# Design review: a nanobody against a Bacillaceae excisionase

The starting design was a 114-residue nanobody, modelled against a mostly helical surface of an excisionase from Bacillaceae.

Target sequence: MILNELGKLYSVETVAELLDVEEQTIRKWIKEGKLKALKLAGTTLKVAETELERFVLQAFYQSSKGGK

Starting nanobody: QVQLVESGGGLVQAGGSLRLSCAASGSGASIRNVGWYRQAPGKQRELVAAIVGVGFTVYADSVKGRFTLSRDNAKNTVYLQMNSLKPEDTAVYYCNVQDDGNYWGQGTQVTVSS

Predicted structure:
């Protein structure tokens, strides 16, 4: 995987701001494997833009399975 | 109760453009997390675009670069600007709001002729 194909890399703080949720929620989703993250320098978590897009699209897709 | 009204559909030539609107009405109406779906006859309903949180937008690969989703919080309205339309974009388009509940509009028909 070429790094530039991942798109922009977001901090956990930035993801929380974009989705309007607490950072703890983002960290929980990462721990549960629902949102994938890259671990840099052993402690710094980053979320690729493409993974964030996948996650958001999946959430709406799951809702549509219960609707109309 | 929140009611959603889609508008802006119609018949358009391939290569043309349409702008769909999804307006929320009712007491206390609020639009934050909104998706646009489409369903063509005989096909599964598919999510084509969504706007969430503070305005983060995502698009299905089939519409990236052609469709643009925007939100006007003052009007409780979401717009889907559809450019470079193709016959395969022909479908009924539905808006879906997933804030304090799961709400759907009645749909608006988009027909793209070749």

Numbering is sequential along each chain, not by an antibody scheme. The nanobody's CDR2 covered target L18, L52, V56, L57 and F60, while its framework and CDR3 gathered around target F60 to S64. Binder R32 and K64 formed salt bridges with target D20 and E53, respectively.

All structures were computed, and every verdict on binding came from a predicted interface score, not a measurement. Each step mutated the current lead, the best nanobody so far.

## Step 1: G53P and Q98G

G53 in CDR2 grazed target L18 to D20, and Q98 in CDR3 rested on target F60 and S63. The variant was far inferior to the start by the score and had no reliable pose. Proline may have strained the loop, or glycine removed useful packing.

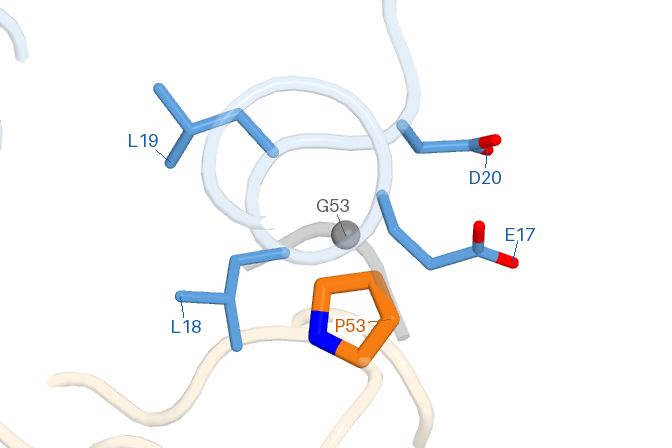
G53P near target E17 to D20, with the old side chain gray, the new one orange and target residues blue. Dashes in these pictures mark polar contacts in a single prediction; the discussion ignores those that don't recur across predictions.

## Step 2: V52Y and Y59H

In CDR2, V52 lay against target V56 and F60, while Y59 skimmed target L57. By the score, this pair was far inferior. The complex could not be modelled confidently; tyrosine may have been too bulky at 52.

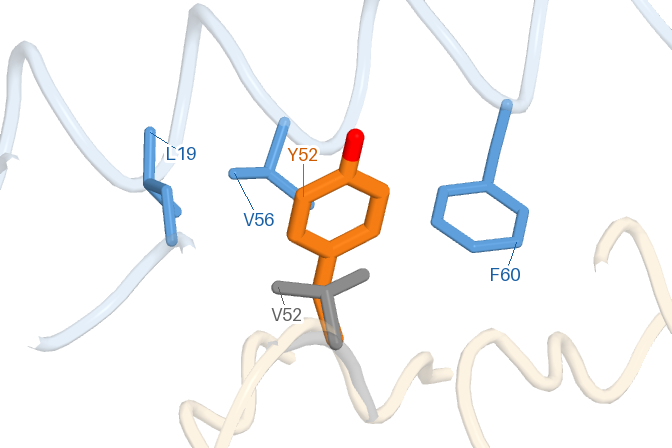
V52Y beside target L19, V56 and F60.

## Step 3: G53S and V58R

G53 bordered target L18 to D20, and V58 in CDR2 met target E53, V56 and L57. The result scored as far inferior. Its placement was uncertain, though arginine plausibly fitted poorly in a tight, partly nonpolar site.

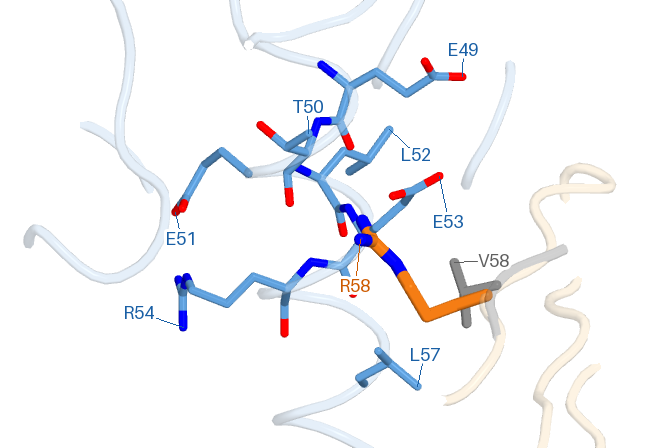
V58R laid onto the earlier design's pose, near target L52, E53 and L57.

## Step 4: R32K and V54R

R32 in CDR1 paired with target D20; V54 in CDR2 touched target E17 and L18, sharing a backbone hydrogen bond with the latter. Superior by the score, this variant became the current lead. Both new residues formed salt bridges with target D20, and the backbone bond survived. Extra positive charge probably suited this acidic edge.

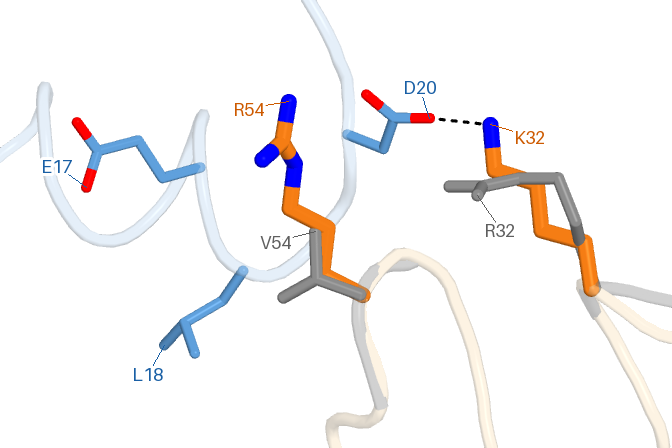
V54R and R32K with target E17, L18 and D20.

## Step 5: N33G and N102D

N33 in CDR1 brushed target F60, and N102 in CDR3 hydrogen-bonded to the backbone of target S64. The pair proved far inferior by the score. Aspartate, unable to donate that bond, held no stable contact. Binder Y37 and Q98 also lost hydrogen bonds, suggesting wider loosening.

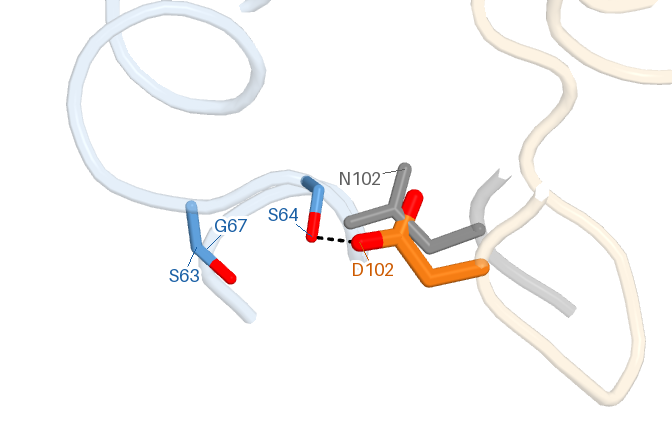
N102D near target S63, S64 and G67.

## Step 6: R54K and Q98F

R54 engaged target E17, L18 and D20; Q98 bonded to the backbone of target F60 and touched S63 and S64. The score rated the variant inferior. Lysine lost the salt bridge and target E17, while phenylalanine touched only target S63. Either could have been responsible.

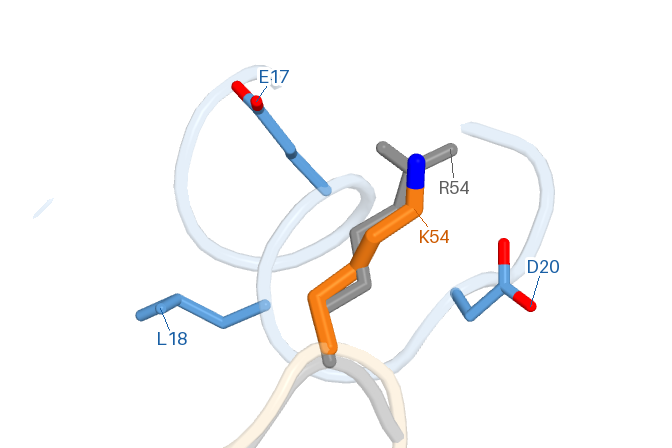
R54K beside target E17, L18 and D20.

## Step 7: V58A and D100G

V58 sat against target E53, V56 and L57, whereas D100 in CDR3 had no lasting contact. This design was superior by the score, and both mutations were kept. Alanine retained valine's partners, the backbone of binder Y59 bonded to target E53, and binder N96 and N102 reached target F60 and G67. A smaller residue may have allowed closer seating, though CDR3 flexibility could also have contributed.

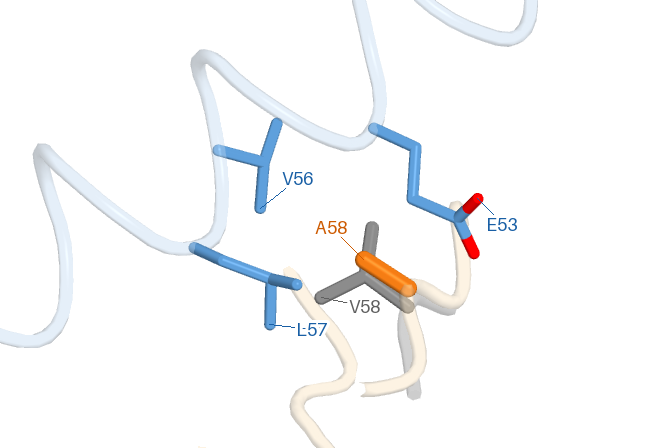
V58A against target E53, V56 and L57.

## Step 8: Y59L and Q98I

The backbone of Y59 hydrogen-bonded to target E53; Q98 bonded to the backbone of target F60 and touched S63. The variant scored as superior and took over as the current lead. Both bonds disappeared, as did binder V52's contact with target F60, but isoleucine settled against target F60 and S64. Nonpolar packing may have compensated, although the contacts did not clearly explain the gain.

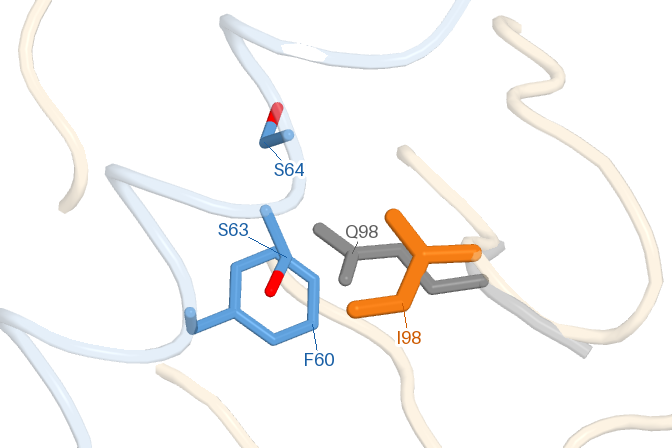
Q98I with target F60, S63 and S64.

## Step 9: V52L and R54K

V52 touched target V56, and R54 bonded to target E17, L18 and D20. By the score, the outcome was inferior. Leucine reached target F60, but lysine lost the salt bridge and the bond to target E17. Arginine's broader charged group probably spanned those partners better.

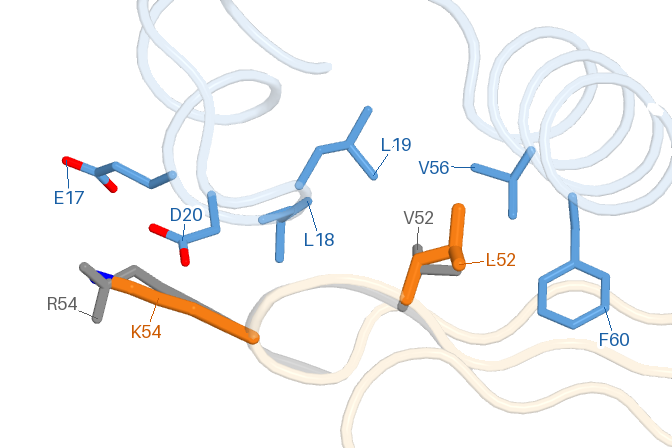
R54K and V52L with target E17, D20, V56 and F60.

## Step 10: G53Y and R54N

G53 lightly touched target L18 to D20, beside R54's salt bridge. These mutations were far inferior by the score. Tyrosine met target L19 and asparagine preserved the bonds to the target backbone, but both salt bridges to target D20 vanished, a likely cause.

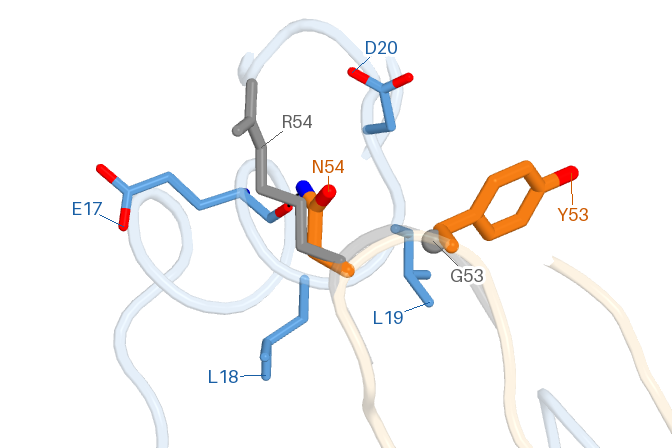
R54N and G53Y along target E17 to D20.

## Step 11: A50I and F56M

In CDR2, A50 touched target F60, and F56 spanned target L18, L19, L52, E53 and V56. The design came out inferior by the score. Isoleucine added contacts, but methionine lost target L18 and L19, and binder V52, A58 and N96 lost packing. Crowding or loss of the ring could explain this.

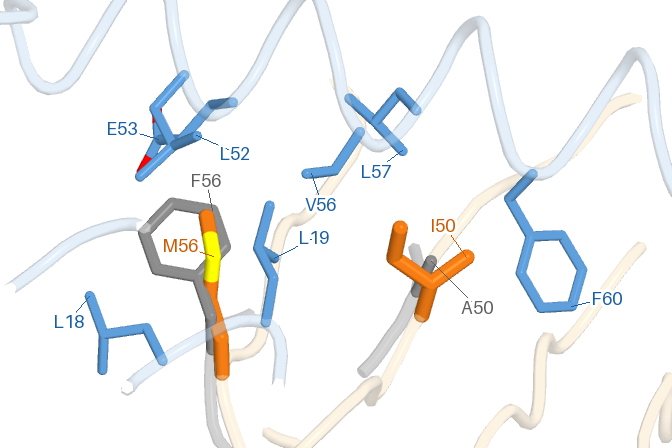
F56M and A50I among target L18, L19, V56 and F60.

## Step 12: F56Y and A58S

F56 reached from target L18 to V56, while A58 met target E53, V56 and L57. The score judged this pair far inferior. Tyrosine lost target L19; serine hydrogen-bonded to target E53 but left V56 and L57. The new bond apparently could not replace nonpolar packing.

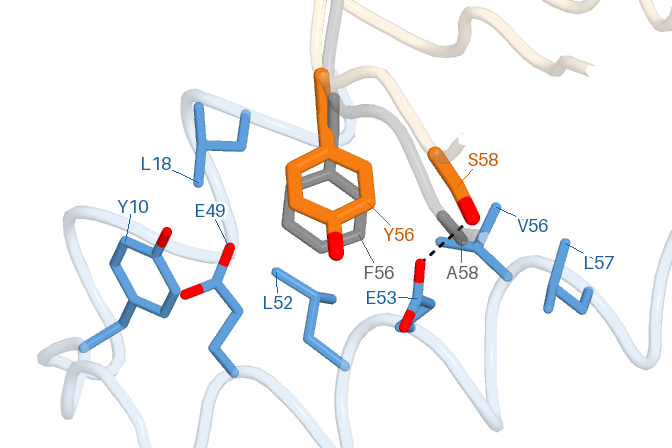
F56Y and A58S near target L18, E53, V56 and L57.

## Step 13: G53S and G55K

Both CDR2 glycines grazed the target around L18. Their replacement was inferior by the score. Serine and lysine bonded to the backbones of target L19 and E17, respectively, but binder K32 lost target D20, which perhaps outweighed those gains.

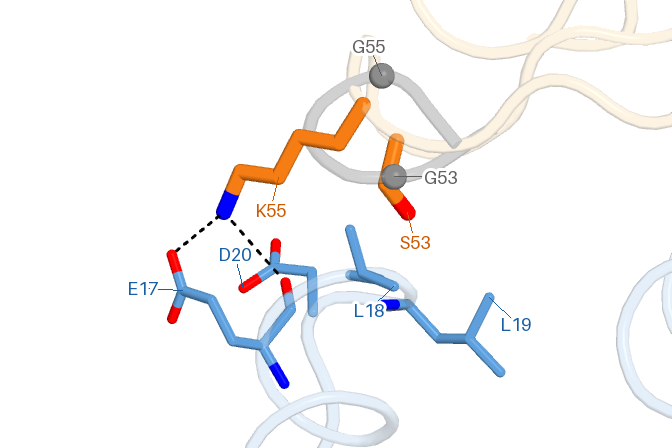
G53S and G55K beside target E17 to D20.

## Step 14: G53L and R54K

G53 skirted target L18 to D20, and R54 held target E17, L18 and D20. The variant scored as inferior. Leucine touched target L19, lysine kept only the salt bridge, and binder K32 lost target D20. A side chain at 53 may have displaced the loop.

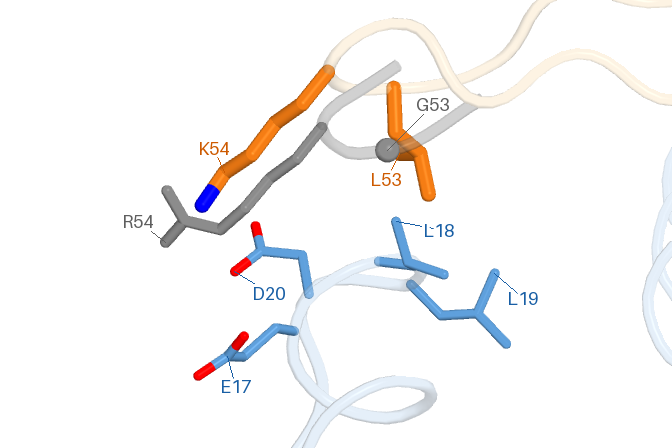
R54K and G53L near target E17 to D20.

## Step 15: V52E and N102H

V52 rested on target V56; N102 bonded to the backbone of target S64 and touched G67. By the score, the result was far inferior. Both replacements kept their neighbours, but histidine lacked the hydrogen bond, and placing glutamate against a nonpolar surface was probably costly.

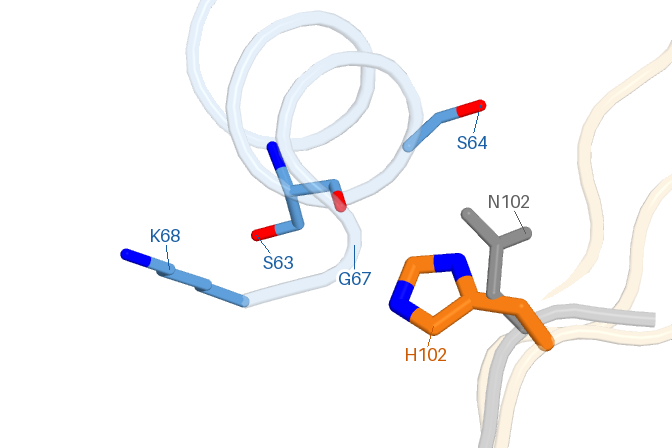
N102H with target S63, S64, G67 and K68.

## Step 16: F56Y and I98T

F56 covered the patch around target L18 and V56, and I98 met target F60 and S64. The score was essentially unchanged, and the current lead stayed. Tyrosine kept the ring's contacts and bonded to the backbone of target E53, while threonine added target S63. This hinted that A58S had been the larger problem in step 12.

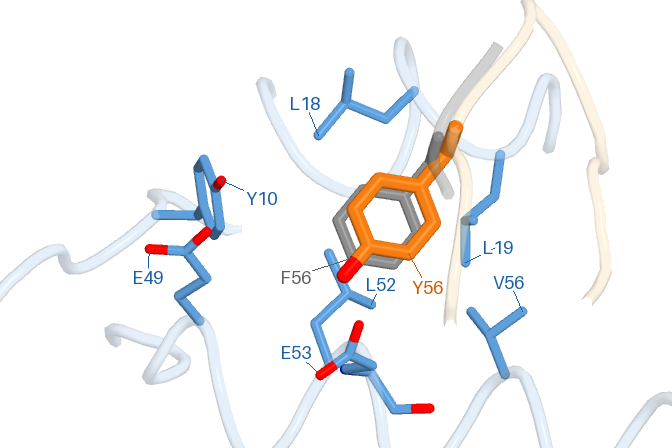
F56Y among target L18, L19, L52, E53 and V56.

## Step 17: F56P and I98T

F56 lay across target L18, L19, L52, E53 and V56, with I98 on target F60 and S64. This combination was far inferior by the score. Proline retained only target L52 and E53. Since step 16 also carried I98T, the difference pointed to proline, probably through lost packing or backbone strain.

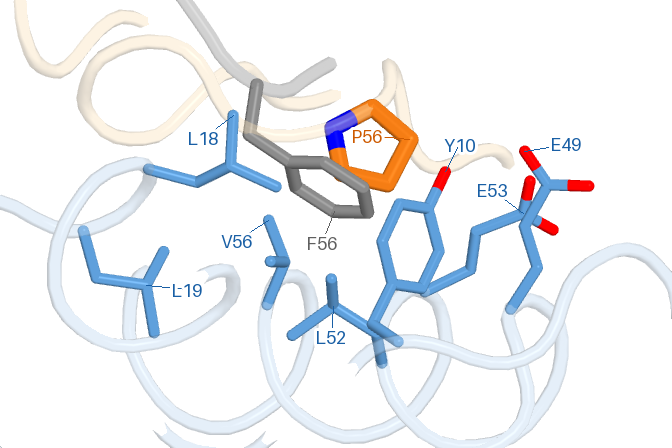
F56P near target L18, L19, L52, E53 and V56.

## Step 18: F56V and A58Y

F56 and A58 shared target E53 and V56 among their partners. The variant ranked far inferior by the score. No dependable pose emerged; valine may have left a gap while tyrosine overfilled the adjacent site.

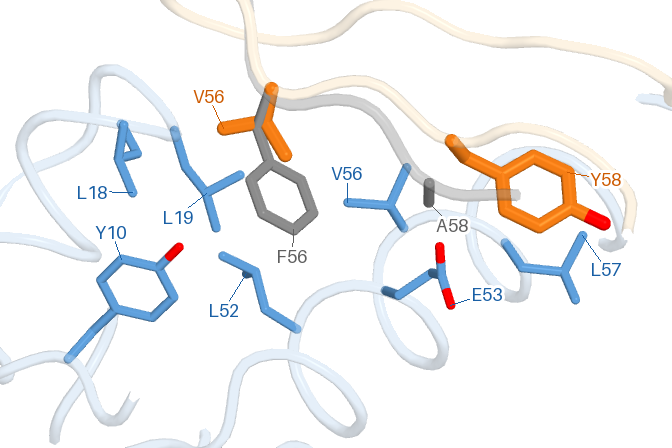
F56V and A58Y with target L18, E53, V56 and L57.

## Step 19: N33Q and R54P

N33 scarcely reached target F60, while R54 bonded to target E17, L18 and D20. The pair was inferior by the score. Glutamine stayed peripheral, but proline, lacking both charge and a backbone NH, made none of arginine's bonds. Binder K32 also lost target D20, probably adding to the cost.

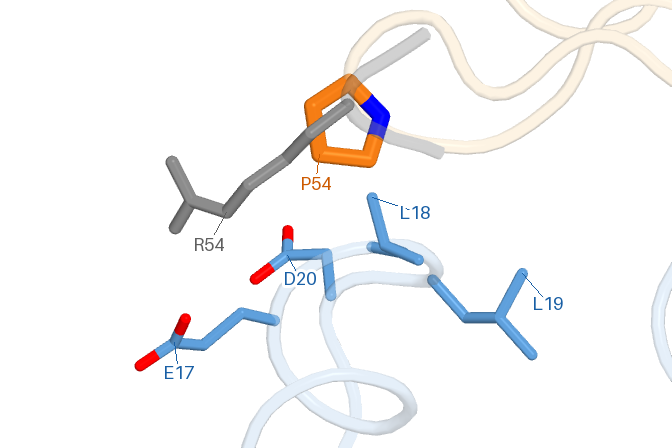
R54P beside target E17 to D20.

## The final design: R32K, V54R, V58A, Y59L, Q98I and D100G

The best design came from step 8 and included the mutations of steps 4 and 7. It was far superior to the start by the score, with a confidently predicted interface.

Final nanobody: QVQLVESGGGLVQAGGSLRLSCAASGSGASIKNVGWYRQAPGKQRELVAAIVGRGFTALADSVKGRFTLSRDNAKNTVYLQMNSLKPEDTAVYYCNVIDGGNYWGQGTQVTVSS

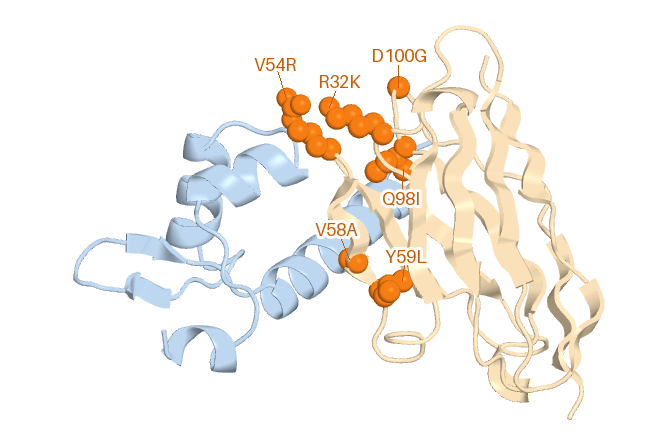
The final complex, with the target pale blue, the binder pale orange and side chains that differ from the start as orange spheres.

Because mutations came in pairs, preferences at single positions remained inferences. At the target's acidic E17 and D20 edge, the predictions favored binder K32 and R54, with glycines at 53 and 55. Over the nonpolar helical face, they favored an aromatic ring at binder 56, small nonpolar residues at 50, 52 and 58, and isoleucine at 98, where threonine also seemed tolerable. Binder Y37 and N102 supplied hydrogen bonds to target S64, binder L47 covered target L57, F60 and Y61, and binder K64 paired with target E53.

The predictions disfavored proline in CDR2, side chains at binder 53, replacement of R54 or N102, and bulky or polar residues at 52 and 58. New contacts did not improve predicted binding when they came at the expense of the salt bridges to target D20 or the ring's packing against target L18 and L19.